Mutations in an antibody Fv modelled against a DUF2158 domain-containing protein

A histidine at the end of a strand, just ahead of a proline and an isoleucine in a loop, marked the site on the target, a DUF2158 domain-containing protein from Dyadobacter sp. CECT 9275. No binding measurements were used here; every structure and effect was predicted.

Target sequence: MKVPNTFPRNYSNPEWCPIQIYRKGDTIVLKLNKYHVPLSPGAGNAMESEDHPILGKVILHFHPIANVVFVSLFGEVIRFNEDTCLN

Starting Fv: VH: QVQLQQSGAELAKPGASVNLSCKASGYTFTNYDIHWVKQRPGQGLEWIGYIWPLFDYTSYNQQFKDKATLTADKSSSTAYMQLSRLTYEDSSVYYCARSDIESDEKDNAMDVWGTGTTVTVSS VL: DVLMTQIPLSLPVSLGDQASISCRSSQNLDDDDGYSSLEWYLQKPGQSPKLLIYKVSNRFSGVPDRFSGSGSGTDFTLKISRVEAEDLGVYYCFQTLRDKLTFGSGTKLEIK

Predicted structure:
Amino acid sequence: MKVPNTFPRNYSNPEWCPIQIYRKGDTIVLKLNKYHVPLSPGAGNAMESEDHPILGKVILHFHPIANVVFVSLFGEVIRFNEDTCLN
Amino acid sequence: QVQLQQSGAELAKPGASVNLSCKASGYTFTNYDIHWVKQRPGQGLEWIGYIWPLFDYTSYNQQFKDKATLTADKSSSTAYMQLSRLTYEDSSVYYCARSDIESDEKDNAMDVWGTGTTVTVSS
Amino acid sequence: DVLMTQIPLSLPVSLGDQASISCRSSQNLDDDDGYSSLEWYLQKPGQSPKLLIYKVSNRFSGVPDRFSGSGSGTDFTLKISRVEAEDLGVYYCFQTLRDKLTFGSGTKLEIK
Repeated sequence: MKVPNTFPRNYSNPEWCPIQIYRKGDTIVLKLNKYHVPLSPGAGNAMESEDHPILGKVILHFHPIANVVFVSLFGEVIRFNEDTCLN
Repeated sequence: QVQLQQSGAELAKPGASVNLSCKASGYTFTNYDIHWVKQRPGQGLEWIGYIWPLFDYTSYNQQFKDKATLTADKSSSTAYMQLSRLTYEDSSVYYCARSDIESDEKDNAMDVWGTGTTVTVSS
Repeated sequence: DVLMTQIPLSLPVSLGDQASISCRSSQNLDDDDGYSSLEWYLQKPGQSPKLLIYKVSNRFSGVPDRFSGSGSGTDFTLKISRVEAEDLGVYYCFQTLRDKLTFGSGTKLEIK
């Protein structure tokens, strides 16, 4: 599994709240709105959460060279594009 | 055995379109990107684009953005490239190749290639 | 976009010679957030390209140890310590800087 080296990283989608992915110690955390969701390695290039009380199980998929991530949330798979100007 | 089996030679007229296929076998299709590469007779390699079949994400060389369309069918483990509005400059061999997106050890390298499909555009 | 320049375009050798092929990028590949890669491919006459080196210096499975890659930043080198007949063909560098993927122009390794 391959994840970015530099954090935080910001991603957006026109129909969803933006997300931030950041490192807290050795843990990768996804920020969506006011929620901060710790992630651990899953299958393939995925990072996944425990069941979050509000968001449920969140799955984050990285690509090794793309400027995008895919997030599974509320039974949907959502593409988020990296905000290159803010990094 | 890991294989990328490419479709047979194509003969087309200027202005037409062709569809090339690249059938993968021997590995988990969604764990790899499929790249497409052009080579004109006697010339070097030109990267066209790749597709990430898991999410149908595509990335293109700017030169090919209006020429090539990449798709994939996960159920048949097959990647496709449509070449549109063909000209004589599109006469080439077209390769597909896979790159690993899951392993930490072999980042993005195109480790298995198809044998190529020759496209000939003539009147 | 990233331009990849290879030197020389043609490299005549005698069997047993050492060969050295250079690849230069128009952008610093070290500045990428761990996503970039520099690779070397060989295309023998009448064949598909084959992977030789990935991540600058790692030999792919089955590649003889007479092949070695090195470099950083914008300058990269492939060396062949003792050229054999099976090494003849065209060598390409390839880079993957954040969705900006580019082959080098190619270097033909051929007999003098």

Numbering is sequential along each chain. HC and LC mark the binder's heavy and light chains, and residues without a prefix belong to the target. Each design was built on and compared with the template, the best design so far, and its mutations were carried forward only where stated.

Design 1 combined HC Y57R and HC E102F, and their predicted effect was to reduce binding greatly. In the template, HC Y57 in CDR-H2 lay against A66, V68, F70 and R79, while HC E102 in CDR-H3 touched G44. The variant could not be placed reliably, so its contacts were unknown. An arginine near R79 may have been repelled, although neither mutation was tested alone.

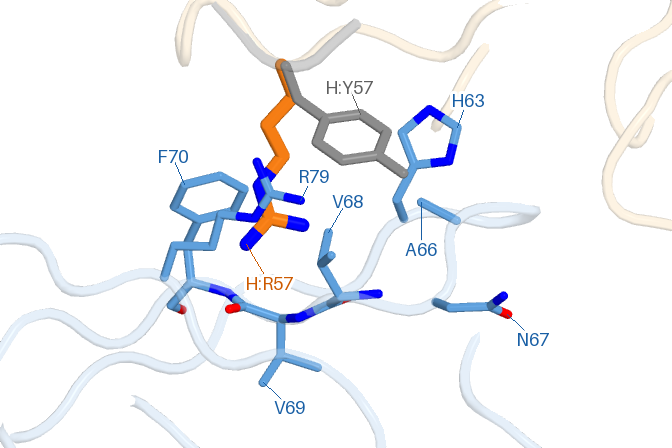
HC Y57R overlaid on the template's pose near A66, V68, F70 and R79, with the old side chain gray, the new one orange and target residues blue. In every panel, a dashed line is a polar contact in that particular model; the discussion ignores those that don't recur across predictions.

Taken together, HC N108L and LC D99F in design 2 appeared to disfavor predicted binding strongly. HC N108 in CDR-H3 had rested on P64 and I65, and LC D99 in CDR-L3 had touched A66 and formed a main-chain hydrogen bond with I65. No dependable complex emerged. Both mutations replaced small polar groups beside the same target loop, perhaps with shapes it could not accommodate.

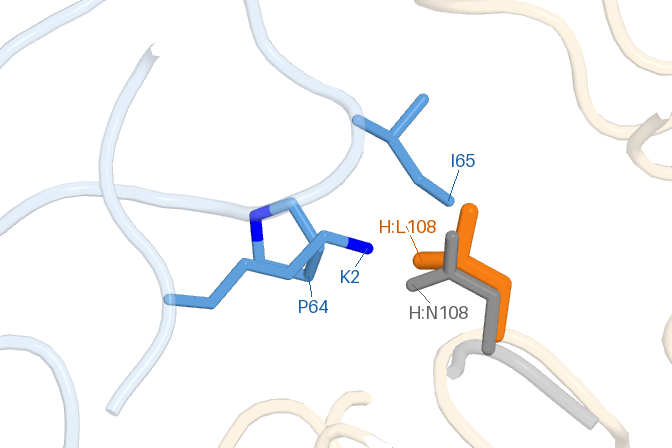
HC N108L beside K2, P64 and I65.

With HC F55L and LC D33N in place, modelled binding of design 3 was far weaker than for the template. HC F55 in CDR-H2 had covered H61, F70 and V77, while LC D33 in CDR-L1 had hydrogen-bonded to T6 and formed a salt bridge with R9. The new binding mode was uncertain, and loss of the aromatic ring, the negative charge or both could have been responsible.

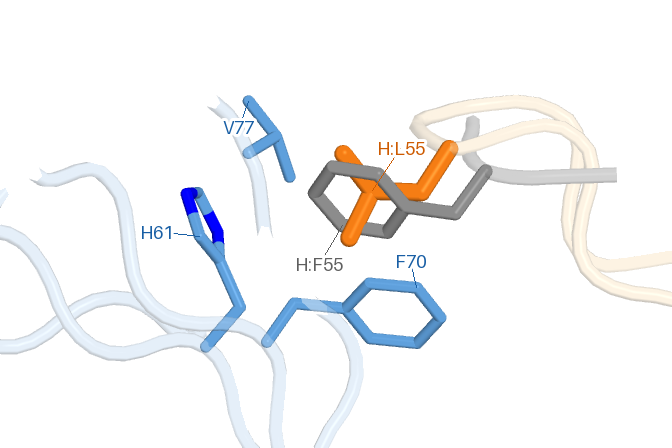
HC F55L beside H61, F70 and V77.

In design 4, HC F55G, HC N108L and LC L101W pushed predicted binding sharply downward. Glycine removed the ring that had met H61, F70 and V77, and the other mutations altered residues touching I65. Tryptophan may have crowded that spot in CDR-L3, but the modelled complex was too uncertain to show it.

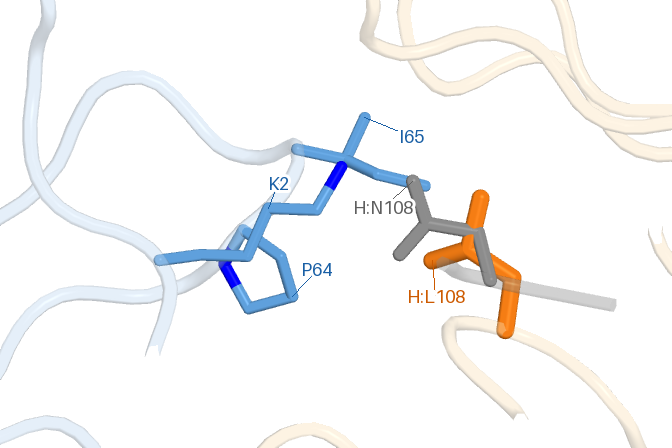
HC N108L with target residues K2, P64 and I65.

Design 5, with HC D107K and LC D99L, was predicted to underperform the template. HC D107 in CDR-H3 had formed a salt bridge with K2, and LC D99 had engaged I65 and A66; neither replacement kept a stable contact. HC Y50 also lost I65, LC Y35 lost P64, and LC R98 no longer lay near the like-charged R9. Repulsion between the new lysine and K2, or a looser hold on the I65 loop, could explain the decline.

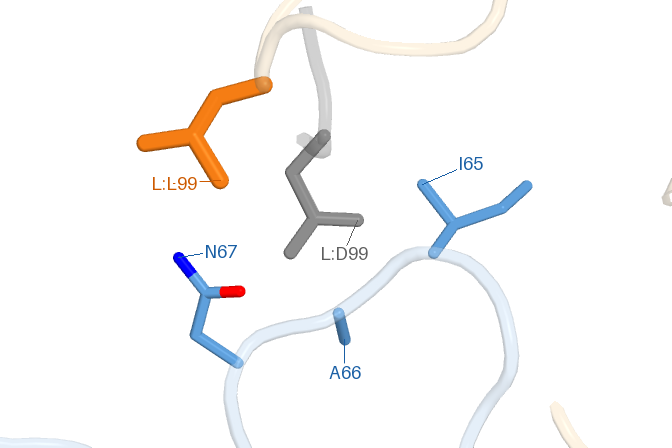
LC D99L beside I65, A66 and N67.

After HC D33G and HC F55P in design 6, computed binding deteriorated severely. HC D33 in CDR-H1 had lain against H63 and hydrogen-bonded to it, a natural role for a carboxylate beside an imidazole. The variant found no well-defined position. Glycine lacked that carboxylate, while proline removed the ring over F70 and may have distorted CDR-H2.

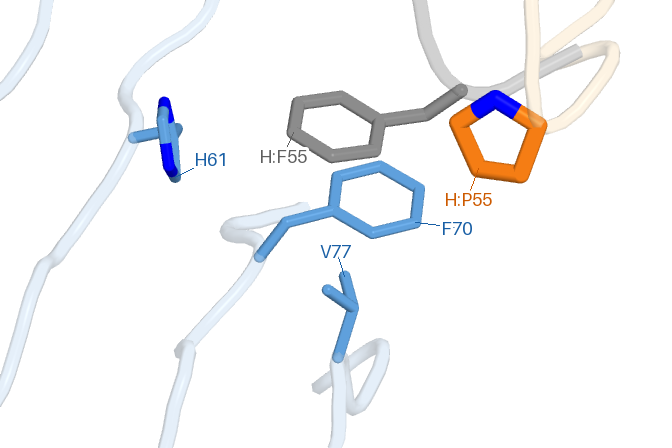
HC F55P overlaid on the template's pose near H61, F70 and V77.

What HC Y57N, LC D99A and LC L101V did in design 7 was to lower predicted binding greatly. Each shortened a side chain in contact with the stretch from I65 to F70. Reduced coverage of this largely nonpolar surface was a plausible cause, although no trustworthy arrangement was obtained for comparison.

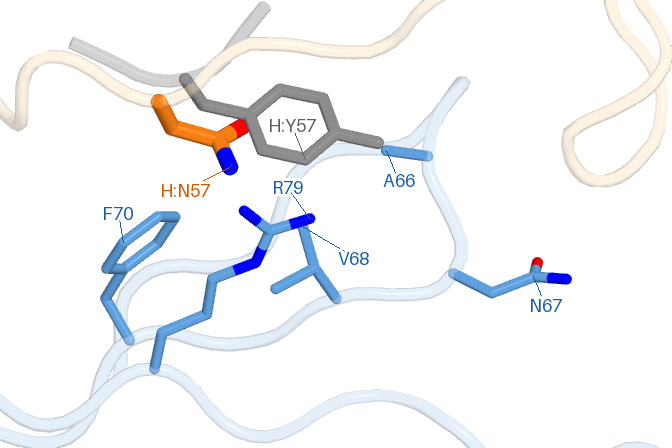
HC Y57N beside A66, V68, F70 and R79.

As a set, HC F55L, HC D104S and LC L101Y in design 8 appeared to disfavor modelled binding heavily. HC D104 in CDR-H3 had touched M1 and hydrogen-bonded to its backbone. The new contacts could not be established. As in design 3, leucine may have been a poor substitute for a flat ring against H61 and F70, but the changes beside M1 and I65 could also have contributed.

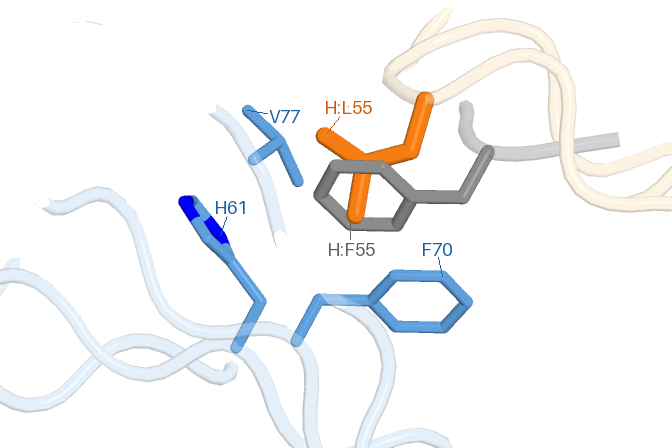
HC F55L with target residues H61, F70 and V77.

With HC D107H and HC N108D in place, predicted binding of design 9 was about the same as for the template. The histidine gave up the salt bridge but still touched K2 and now reached P64, while the aspartate kept I65 and lost P64. LC R98 also settled against N67. These exchanges may have cancelled out, suggesting that this salt bridge was dispensable. The starting Fv remained the template.

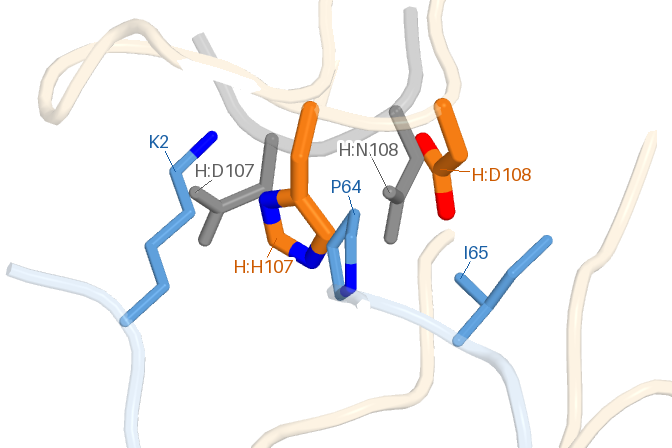
HC D107H and HC N108D beside K2, P64 and I65.

In design 10, HC Y57V and HC N108A drove computed binding steeply downward. Valine was probably too short to span the surface from A66 to R79 as tyrosine had, and alanine offered less to P64 and I65. The variant's placement was too doubtful to confirm either loss.

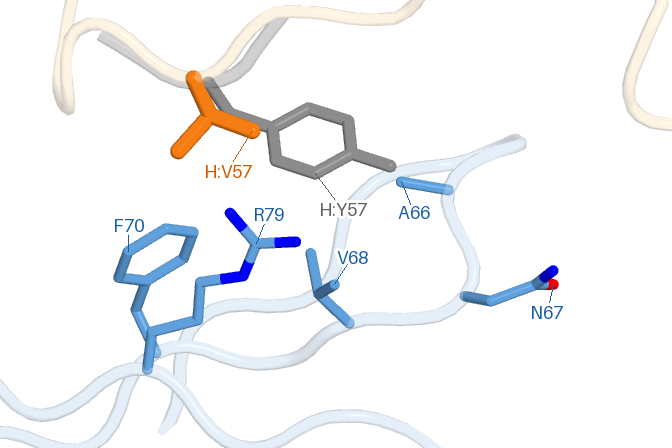
HC Y57V overlaid on the template's pose near A66, V68, F70 and R79.

Design 11, carrying HC Y57W and HC D107Y, was predicted to fall far short of the template. It enlarged the ring beside V68 and F70 and removed the charge paired with K2, and no reliable complex resulted. Since design 9 had tolerated losing that charge, the bulk or shape of either new ring was a likelier cause.

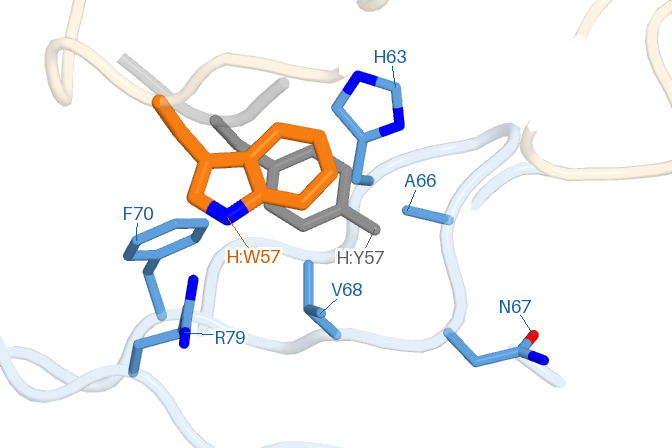
HC Y57W beside A66, V68, F70 and R79.

Following HC F55S and LC D99S in design 12, expected binding worsened greatly. One serine replaced the ring over H61, F70 and V77, and the other replaced the aspartate beside A66. Their contacts remained unresolved. Serine could in principle keep the main-chain bond to I65, but would probably leave the patch around F70 poorly covered.

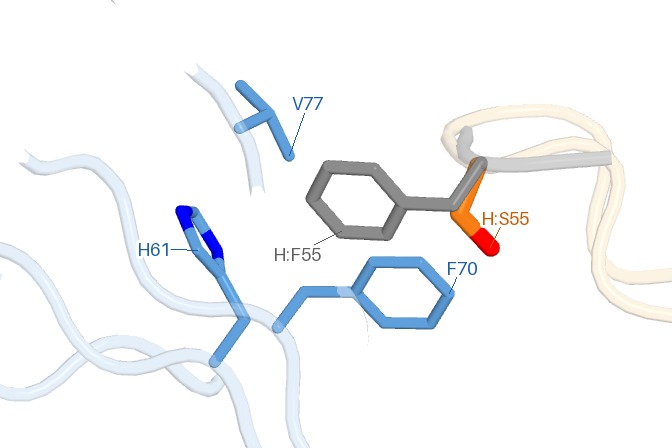
HC F55S overlaid on the template's pose near H61, F70 and V77.

Design 13 combined HC I101V and HC N108Y in CDR-H3, and their predicted effect was to improve binding greatly. Valine preserved the isoleucine's contacts with H63 and P64 and its backbone hydrogen bond to N45. Tyrosine kept P64 and I65 and extended to H63. Meanwhile, HC E102 lost its packing against G44, and HC D107 lost K2, salt bridge included. An aromatic ring suits the faces of histidine and proline, so the tyrosine offered a plausible explanation, though its effect was not separated from the valine's. This design became the template.

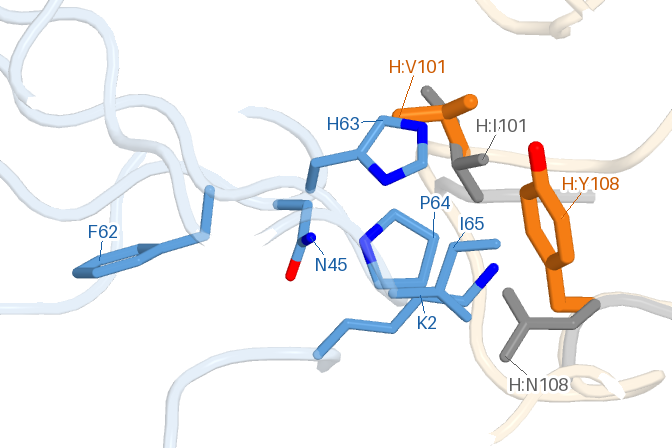
HC I101V and HC N108Y beside N45, H63, P64 and I65.

Taken together, HC E102G, LC K55L and LC R98K in design 14 appeared to favor predicted binding. HC E102 had only grazed K2, A43, G44 and N45, whereas glycine formed a main-chain hydrogen bond with N45, and HC V101 lost its own bond to that residue. Relative to the template, HC D104 gained contact with G44 and HC W52 with F62. Neither LC K55 in CDR-L2 nor LC R98 in CDR-L3 had a stable contact in this template; the leucine made none either, and the new lysine merely brushed I65. Glycine may have let CDR-H3 fit the N45 loop more closely, although the LC mutations could have helped indirectly. All three were carried forward.

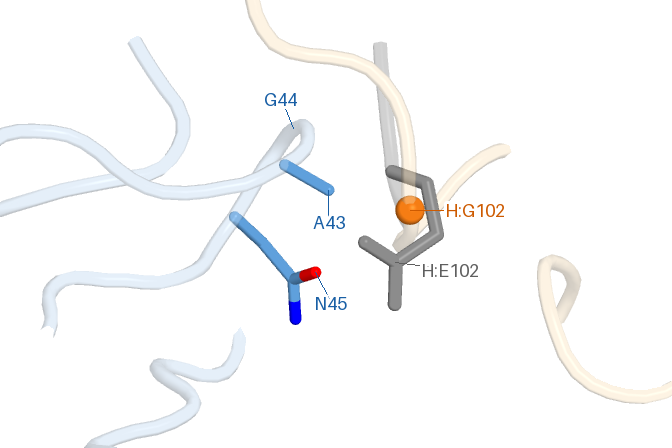
HC E102G beside A43, G44 and N45.

With HC D33K, HC F55W and LC L101I in place, computed binding of design 15 was far weaker than for the template. The mutations reversed the charge beside H63, enlarged the ring over F70 and altered the branching against I65. The variant had no convincing orientation on the target. Losing the carboxylate partner of H63 may have mattered, but the effects could not be separated.

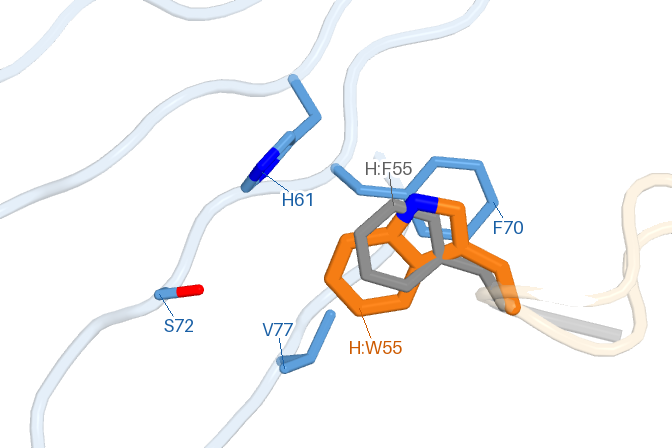
HC F55W overlaid on the template's pose near H61, F70, S72 and V77.

In design 16, HC K106G and LC D30L pushed predicted binding upward. HC K106 in CDR-H3 had made only glancing contact with K2, whereas glycine hydrogen-bonded to it through the backbone. HC S103 gained a similar bond, and HC D100 came to lie against K2. HC D104 exchanged its packing against G44 for a hydrogen bond to that residue's backbone, while HC G102 lost its bond to N45. Removing a like charge may have let the loop gather around K2. LC position 30 in CDR-L1 made no lasting contact before or after, so the contacts left its role unexplained. Both mutations entered the template.

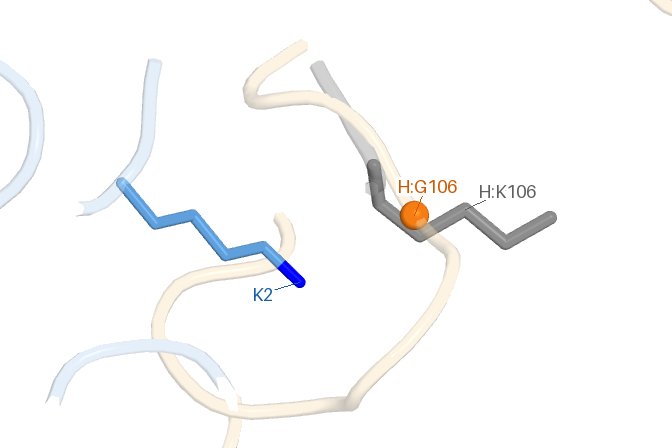
HC K106G beside K2.

Design 17, with HC W52E and LC D33S, was predicted to underperform the template by a wide margin. HC W52 in CDR-H2 had spread across H61, F62, H63 and F70. LC D33 had touched P4, hydrogen-bonded to N5 and T6, and paired with R9. No credible pose was found. Glutamate was probably ill suited to the aromatic patch, and serine could not supply the salt bridge.

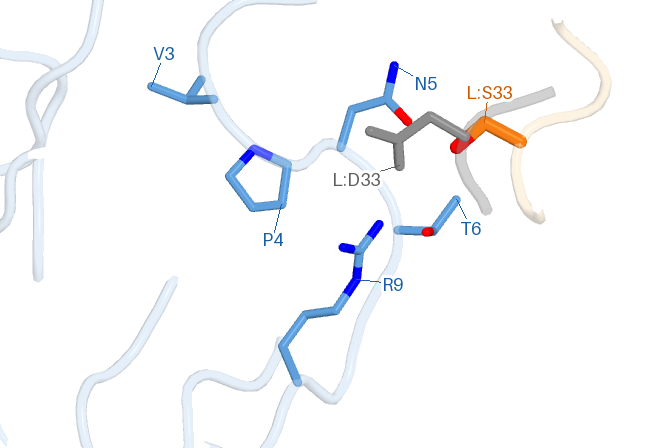
LC D33S overlaid on the template's pose near P4, N5, T6 and R9.

The best overall was design 16, predicted to bind far better than the starting Fv. It carried HC I101V, HC E102G, HC K106G, HC N108Y, LC D30L, LC K55L and LC R98K.

Final Fv: VH: QVQLQQSGAELAKPGASVNLSCKASGYTFTNYDIHWVKQRPGQGLEWIGYIWPLFDYTSYNQQFKDKATLTADKSSSTAYMQLSRLTYEDSSVYYCARSDVGSDEGDYAMDVWGTGTTVTVSS VL: DVLMTQIPLSLPVSLGDQASISCRSSQNLLDDDGYSSLEWYLQKPGQSPKLLIYLVSNRFSGVPDRFSGSGSGTDFTLKISRVEAEDLGVYYCFQTLKDKLTFGSGTKLEIK

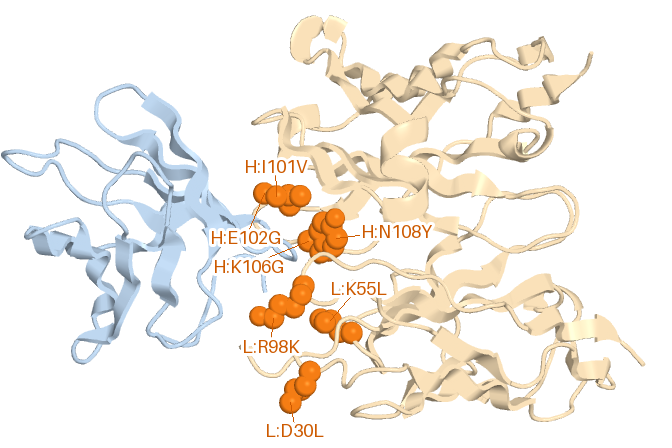
The whole final complex, with the target pale blue, the binder pale orange and side chains that differ from the start as orange spheres.

The predictions favored aromatic cover of the strands around H61 and F70 by HC W52, HC F55 and HC Y57. Around H63, P64 and I65, they favored a carboxylate at HC 33, a compact nonpolar residue at HC 101 and tyrosine at HC 108, with LC D99 bonding to the backbone of I65 and LC L101 resting against that residue. Near the target's N terminus, the preferred arrangement paired HC D100 with K2 and LC D33 with R9, and had glycines at HC 102 and HC 106. The predictions argued against combinations that resized or removed the CDR-H2 rings, replaced HC D33 or LC D33, or altered LC D99 or LC L101. Because every design changed several residues, these preferences applied more securely to the combinations than to any single position.